Biochemist: Which surface does this antibody Fv cover on its target, an HMA domain-containing protein from Blepharisma stoltei?

Target: MEPGVKEIRIHAQMSCEGCSNSITRILNKVEGVRSVQCSVPNQTVVVVADQAVQPNLLIEKLSTWASASGKQISLIA

Starting design: VH: EVQLLESGGGLVQPGGSLRLSCAASGFTFKVLEMMWVRQAPGKGLEWVSGIRILIDLTVYADSVKGRFTISRDNSKNTLYLQMNSLRAEDTAVYYCAYMMLNRERGRFSSIWGQGTMVTVSS VL: DIQMTQSPSTLSASVGDRVTITCRASQSVDRLLAWYQQKPGKAPKLLIYKASNLASGVPSRFSGSGSGTEFTLTISSLQPDDFATYYCQQQEGKSTFGQGTKVEIK

Predicted structure:
């Protein structure tokens, strides 16, 4: 782990690029998030963020999208 | 400081193959993407292929998909582009580039090589 | 897939001028847009990422704005070092560059 930032990994059901684009847009608005990369085939989102960013905040920010789209999201340990 | 150096360019006949290498030296903080970008003589930039590092995803421009393969060898700090079934329109200077976070947190920087020329001609 | 169209193709300006270059996407790329500077015989250099963020080491006279399909690069007071070709790059899915804008000395 590099100084000053951390990786946060999220399982997110994504059926298409539209899902990954929505997740990317939502998370990029969170203060301290530096980069978001989504893999639709692997159903995985990886976020590089400042140490102060709480992983559960990211889940909270995605919760409206997840409910509206019928998709599940969870943190990966 | 990080430096990138491309090699492997040259003259090749249509239908032939070349393998480009991009050697990285120096310390990287957090690499987010590695990519190949080409520029035909007198023309603009064209993105060819990239690796989204965090998710280990390779992506290709439609014009090269099925003919080109991007790969990396982390033990050698080297990015590769295998180019098969080359066509005249592939003639260009090929640059490798890394997109990374630097120590200034929240700021991106890009590091580019000087390019290697590929000429596809009879 | 996503076409990026820059305007103007060529621009003549004097040192001290305010320069504006625009980039239009054929469909929304949100804020996933970067600007690069390239001088003859040299590799490109990142200026702006995520539409408006200044890259490391880039002078503050450069700024970017926009989201969706319309983006602008502004140089507030052109310096001799700024005569170059500028490219936008969208980074949603498969990446694409605009065709470039050459900024020439008047």
């Amino acid at each position: 782990m590099e100084p000053g930032v951390k990786e946060i990994r999220i399982h997110a059901q994504m059926s298409c690029e539209g899902c990954s684009n929505s997740i990317t847009r939502i998370l990029n608005k969170v203060e301290g998030v530096r980069s978001v990369q989504c893999s639709v085939p692997n159903q995985t989102v990886v976020v590089v963020a400042d140490q102060a960013v709480q992983p559960n905040l990211l889940i909270e920010k995605l919760s409206t999208w997840a409910s509206a789209s019928g998709k599940q999201i969870s943190l990966i340990a | 400081e990080v430096q990138l150096l491309e090699s492997g360019g040259g003259l090749v006949q249509p239908g032939g193959s070349l393998r480009l290498s991009c050697a990285a030296s120096g310390f990287t903080f957090k690499v987010l993407e590695m990519m190949w970008v080409r520029q035909a003589p007198g023309k603009g930039l064209e993105w060819v292929s990239g690796i989204r590092i965090l998710i280990d995803l390779t992506v290709y421009a439609d014009s090269v998909k099925g003919r080109f393969t991007i790969s990396r060898d982390n033990s050698k700090n080297t990015l590769y582009l295998q180019m098969n079934s080359l066509r005249a329109e592939d003639t260009a200077v090929y640059y490798c580039a890394y997109m990374m976070l630097n120590r200034e947190r929240g700021r991106f920087s890009s590091i580019w090589g000087q390019g290697t020329m590929v000429t596809v001609s009879s | 897939d996503i076409q990026m169209t820059q305007s103007p193709s060529t621009l003549s300006a004097s040192v001290g001028d305010r320069v504006t270059i625009t980039c239009r996407a054929s469909q929304s790329v949100d804020r996933l847009l970067a600007w690069y500077q390239q001088k003859p015989g040299k590799a490109p250099k990142l200026l702006i990422y995520k539409a408006s963020n200044l890259a490391s080491g880039v002078p503050s006279r450069f700024s970017g704005s926009g989201s969706g399909t319309e983006f602008t690069l502004t140089i507030s007071s052109l310096q001799p070092d700024d005569f170059a070709t500028y490219y936008c790059q969208q980074q949603e899915g498969k990446s694409t560059f605009g065709q470039g804008t050459k900024v020439e000395i008047k």

Structural biologist: It covers a patch of strands, including Arg34 to Ser39, Val46 and Val48, plus the helix bearing Asn21, Arg25 and Asn28. Numbering is sequential along each chain. All structures and outcomes here are computed, not measured.

Biochemist: Would the first trial, heavy-chain F29K with I55Q, count as affinity-maturing?

Structural biologist: No, predicted affinity erodes sharply. Heavy-chain Phe29 rests on target Pro3, while Ile55 covers target Gln37, Cys38, Ser39 and Val46. Polar replacements may spoil that packing, but the variant has no reliable pose to inspect.

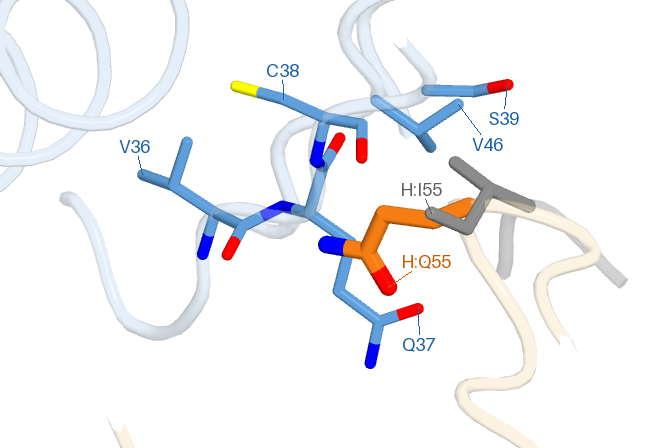
Heavy-chain I55Q overlaid on the starting pose, with the old side chain gray, the new orange, and target residues, including Gln37 and Val46, blue. Here and below, any dashes link polar atoms that lie close in one sampled model; the discussion ignores those that don't recur across predictions.

Biochemist: Are heavy-chain R105Q and G106R predicted to strengthen or weaken binding?

Structural biologist: Predicted to strengthen it, so this becomes the parent sequence. Both old CDR-H3 residues merely graze target Arg34. Gln105 now lies against target Gly4 and Val5, hydrogen-bonding to Val5's backbone. Arg106 forms a salt bridge with target Asp50, perhaps offsetting its contact with the like-charged Arg34.

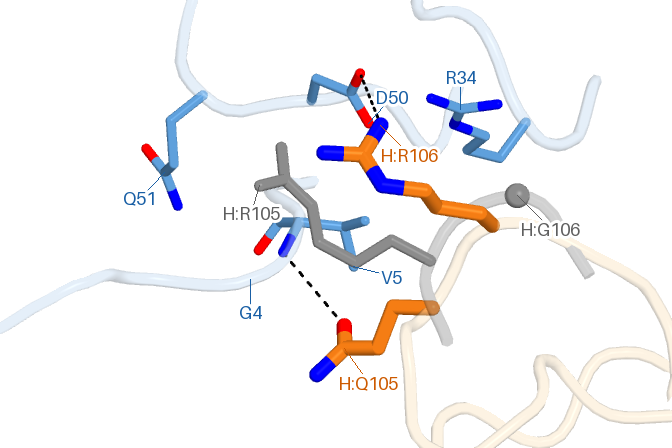
Heavy-chain R105Q and G106R with target Val5, Arg34 and Asp50.

Biochemist: Gain, loss or no change from heavy-chain R52K and I55V?

Structural biologist: A predicted gain, and both carry forward. In CDR-H2, Val55 keeps isoleucine's packing partners and trades a backbone hydrogen bond to target Gln37 for one to Asn42. Heavy-chain Leu57 also reaches target Pro41, while position 52 stays marginal. The smaller valine may let the loop settle, though neither swap is isolated.

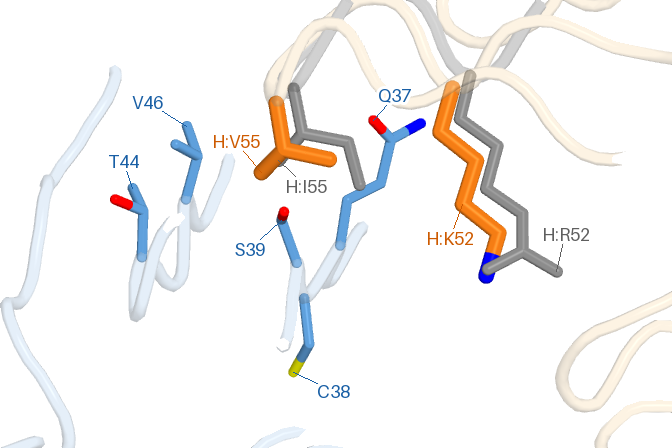
Heavy-chain R52K and I55V with target Gln37, Ser39 and Val46.

Biochemist: Were the binder to carry light-chain E92L and G93N, how would it fare?

Structural biologist: Likely on par with the parent sequence, which stays. In CDR-L3, Leu92 gives up glutamate's hydrogen bond to target Asn21 but adds contact with Thr24 and Arg25. Asn93 bonds to Asn21 instead, possibly compensating.

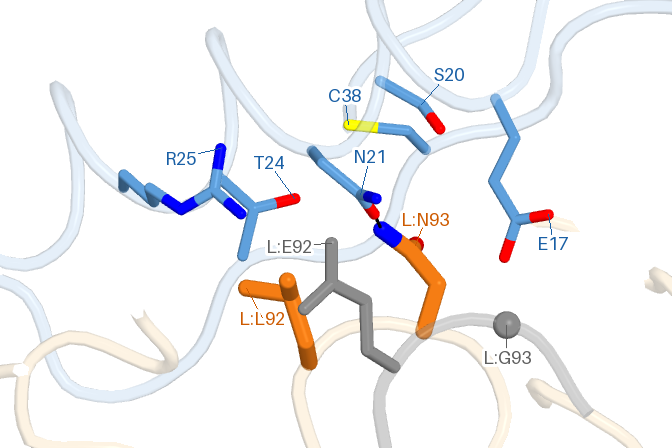
Light-chain E92L and G93N with target Asn21, Thr24 and Arg25.

Biochemist: Would heavy-chain K30L with V55I mature affinity?

Structural biologist: No, modelled affinity erodes. Leu30 still touches target Val48 but cannot make lysine's salt bridge to Glu7. With Ile55 restored, the bond to target Asn42 disappears, as does the nearby contact with Pro41. Either swap could be responsible.

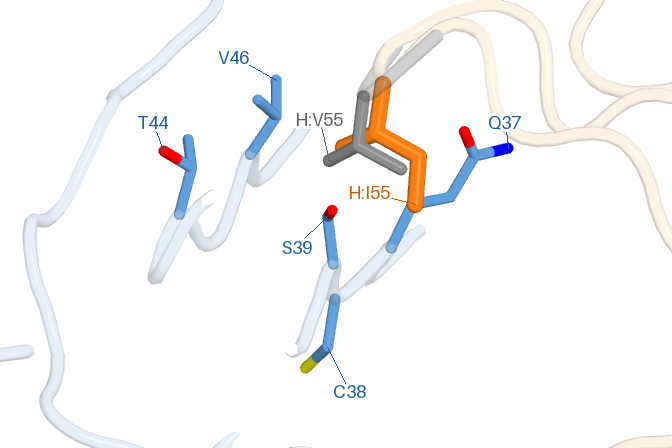
Heavy-chain V55I with target Gln37, Ser39 and Val46.

Biochemist: Should heavy-chain V55R and L57V strengthen or weaken binding?

Structural biologist: They are predicted to weaken it greatly, leaving no dependable pose. Arginine is probably too long and charged for valine's place against target Val46, and shortening Leu57 may forfeit target Pro41.

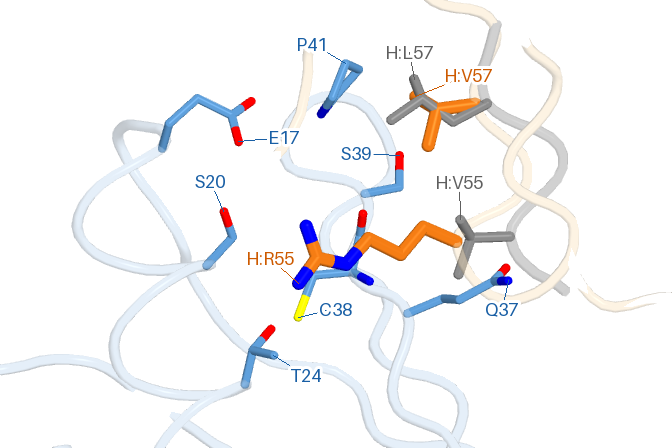
Heavy-chain V55R and L57V overlaid on the parent pose, with target Gln37, Ser39 and Pro41.

Biochemist: Gain, loss or no change from heavy-chain V55I and L101E?

Structural biologist: A large predicted loss, with the binder's placement uncertain. Leu101 only brushes target Arg34 and Val48, so lost contacts explain little. Isoleucine at 55 fits in earlier designs, which casts suspicion on putting glutamate's charge near a hydrophobic patch.

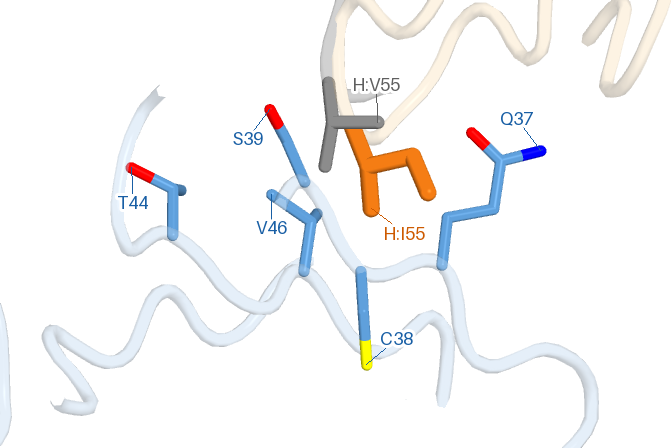
Heavy-chain V55I overlaid on the parent pose, with target Gln37 and Val46.

Biochemist: How would the binder fare with heavy-chain L54Q and light-chain E92R?

Structural biologist: Likely far worse than the parent sequence, and no trustworthy pose emerges. Leu54 nestles against target Val46 and Val48, nonpolar neighbours that presumably suit glutamine poorly. Arg92 may also lose glutamate's bond to target Asn21 and repel Arg25.

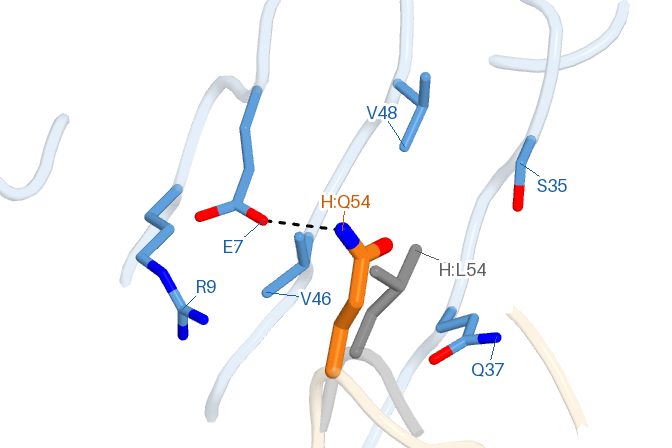
Heavy-chain L54Q with target Gln37, Val46 and Val48.

Biochemist: Would heavy-chain I53G with D56S be affinity-maturing?

Structural biologist: No, computed affinity falls steeply, and the new contacts are unresolved. Ile53 makes a backbone hydrogen bond to target Gln37, whereas Asp56 hardly reaches target Asn42. Glycine might loosen the loop that presents this bond.

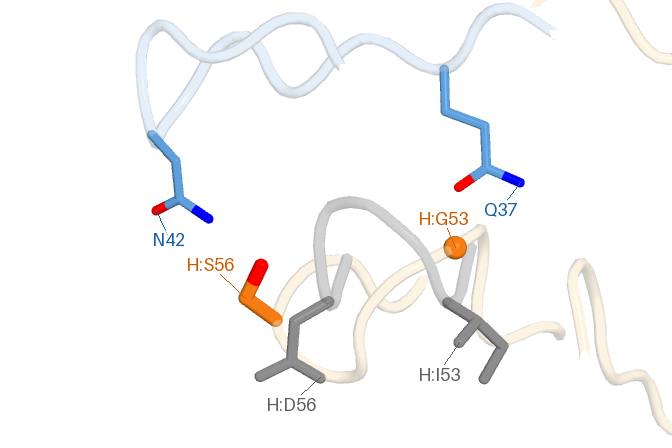
Heavy-chain I53G and D56S overlaid on the parent pose, with target Gln37 and Asn42.

Biochemist: Are heavy-chain L32Y and light-chain D30N expected to strengthen or weaken binding?

Structural biologist: Expected to weaken it severely, with no convincing docked arrangement. Leu32, in CDR-H1, sits on target Ser35 and makes a backbone bond to Gln37, where tyrosine may be too bulky. Asp30 only skims target Arg25, though its charge could still matter.

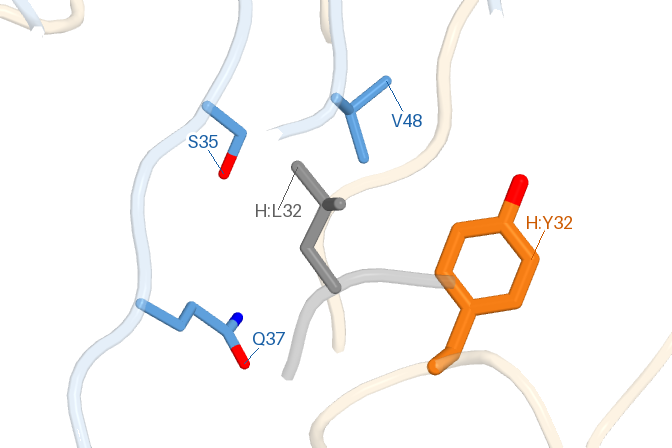
Heavy-chain L32Y overlaid on the parent pose, with target Ser35, Gln37 and Val48.

Biochemist: Gain, loss or no change from heavy-chain E33I and light-chain G93N?

Structural biologist: A predicted gain, giving a new parent sequence. Neither old residue holds a steady target contact. Now Ile33 grazes target Gln37, and Asn93 leans on target Glu17. The added contact or the removed charge may help, but the credit cannot be divided.

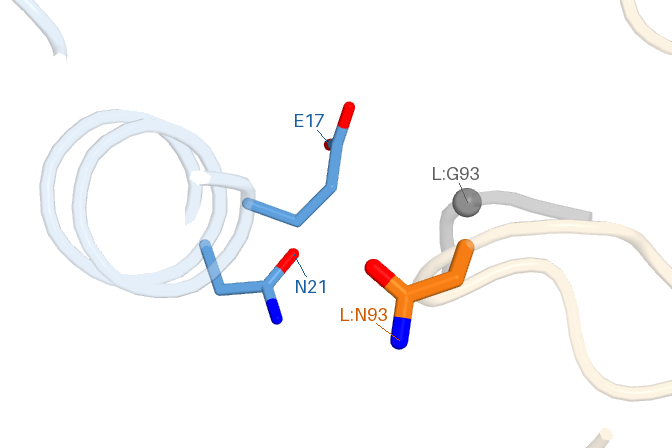
Light-chain G93N with target Glu17 and Asn21.

Biochemist: Were it to carry heavy-chain I53G and L54F, how would it fare?

Structural biologist: Likely far worse, without a credible pose. Both original residues make backbone bonds to target Gln37. Phenylalanine may crowd target Val46 and Val48, although I53G, now in two heavy losses, could suffice.

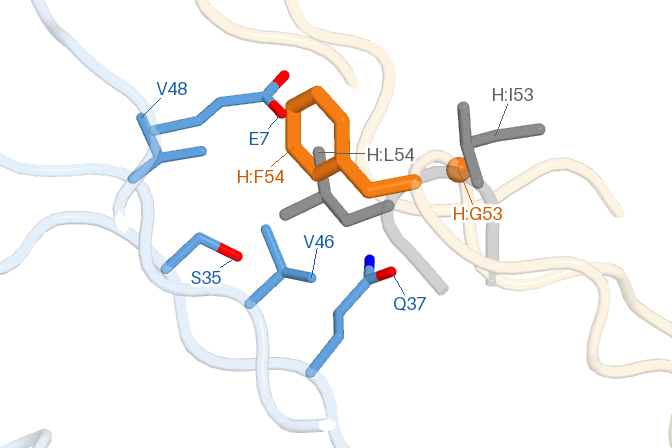
Heavy-chain I53G and L54F overlaid on the parent pose, with target Gln37, Val46 and Val48.

Biochemist: Would heavy-chain K30L with light-chain E92L mature affinity?

Structural biologist: No, predicted affinity stays flat, and neither is kept. The leucines still touch target Val48 and Asn21, respectively, but the Glu7 salt bridge and Asn21 hydrogen bond vanish. Those bonds seem dispensable here, perhaps offset by new CDR-H3 packing against target Arg34 and Asp50.

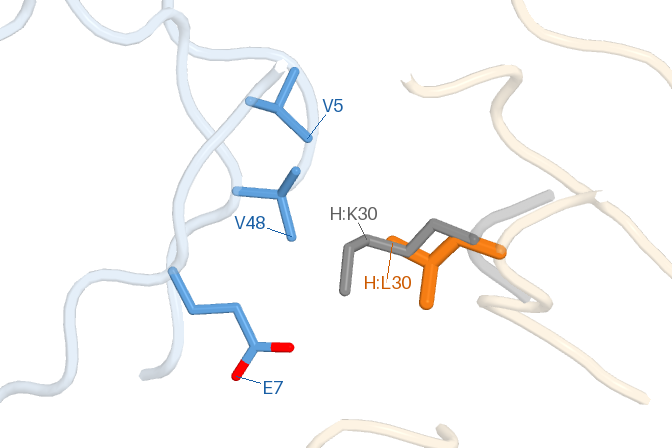
Heavy-chain K30L with target Val5, Glu7 and Val48.

Biochemist: Should heavy-chain I53T and L57E strengthen or weaken binding?

Structural biologist: Neither; predicted binding is about the same, so the parent sequence stands. Thr53, branched like isoleucine, preserves the backbone bond to target Gln37. Glu57 replaces packing against target Ser39 and Pro41 with a hydrogen bond to Ser39, apparently an even trade.

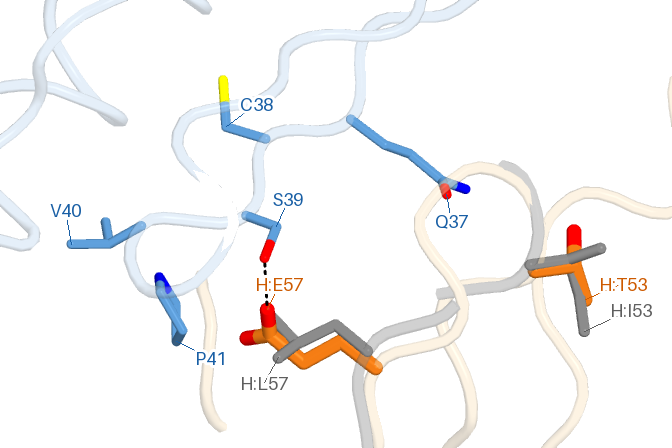
Heavy-chain I53T and L57E with target Gln37, Ser39 and Pro41.

Biochemist: Gain, loss or no change from heavy-chain R106K and F108Q?

Structural biologist: No predicted change, so neither carries forward. Arg106 by now merely sits near target Arg34. Lys106 adds packing and a backbone bond there, plus a salt bridge to target Asp50, but the like charges remain close. Position 108 stays peripheral. The contacts don't explain why nothing improves.

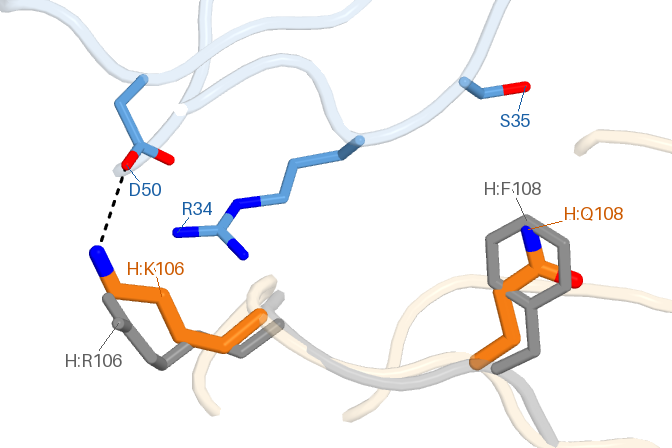
Heavy-chain R106K and F108Q with target Arg34, Ser35 and Asp50.

Biochemist: How would it fare with heavy-chain L54I and light-chain D30Y?

Structural biologist: Likely worse than the parent sequence. Ile54 retains target Gln37, Val46 and Val48, and Tyr30 retains target Arg25, so the contacts reveal little. Altered branching may fit less snugly, or removing aspartate may cost attraction to Arg25.

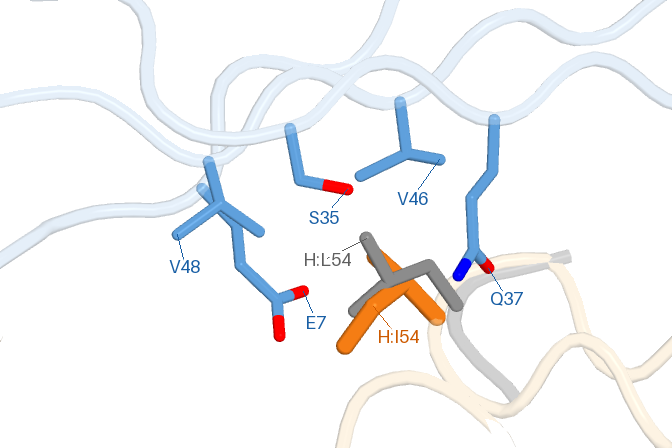
Heavy-chain L54I with target Gln37, Val46 and Val48.

Biochemist: Would heavy-chain I53V with Q105T be affinity-maturing?

Structural biologist: No, modelled affinity stays flat, and the parent sequence remains. Val53 keeps the backbone bond to target Gln37. The shorter Thr105 loses glutamine's hold on target Val5, possibly balanced by heavy-chain Leu101 and Arg106 settling against target Arg34.

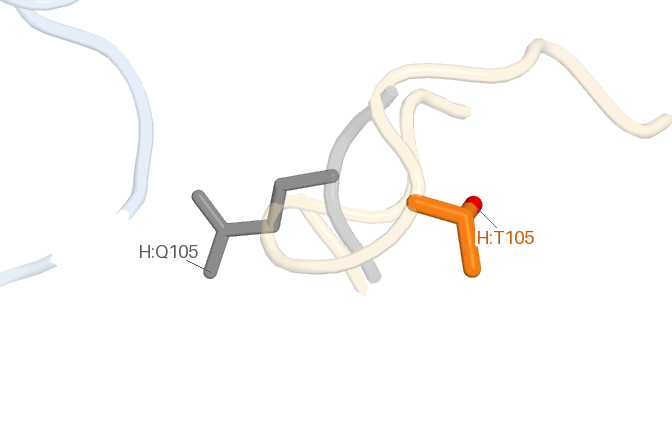
Heavy-chain Q105T, with the old binder overlaid on the new pose and no target residue close enough to draw.

Biochemist: Which design is best overall?

Structural biologist: The one with heavy-chain E33I, R52K, I55V, R105Q and G106R plus light-chain G93N. It is predicted to be far better than the start, with a confidently modelled interface.

Final design: VH: EVQLLESGGGLVQPGGSLRLSCAASGFTFKVLIMMWVRQAPGKGLEWVSGIKILVDLTVYADSVKGRFTISRDNSKNTLYLQMNSLRAEDTAVYYCAYMMLNREQRRFSSIWGQGTMVTVSS VL: DIQMTQSPSTLSASVGDRVTITCRASQSVDRLLAWYQQKPGKAPKLLIYKASNLASGVPSRFSGSGSGTEFTLTISSLQPDDFATYYCQQQENKSTFGQGTKVEIK

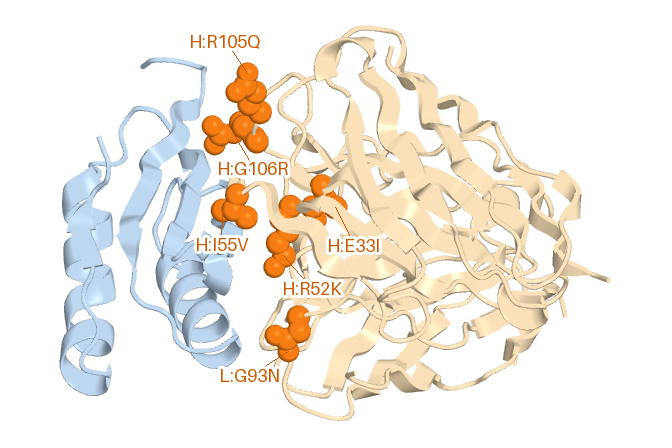
The final complex, with the target pale blue, the binder pale orange and the changed side chains as orange spheres.

Biochemist: So what does this target want from a binder?

Structural biologist: The predictions favor backbone hydrogen bonds to target Gln37 from heavy-chain positions 32, 53 and 54, surrounded by modest aliphatic side chains: leucine at 32 and 54, valine at 55. Position 53 accepts isoleucine, valine or threonine. Around this core, heavy-chain Gln105 reaches target Val5, light-chain Lys50 bonds to target Asn28 and Arg34, and light-chain Asp30 and Asn93 meet target Arg25 and Glu17. Heavy-chain positions 57, 105, 106 and 108 allow some variation.

Because swaps come in pairs, individual preferences remain inferences. On the heavy chain, the predictions argue against glycine at 53, aromatic rings at 32 or 54, polar or charged side chains at 54 or 55, and glutamate at 101.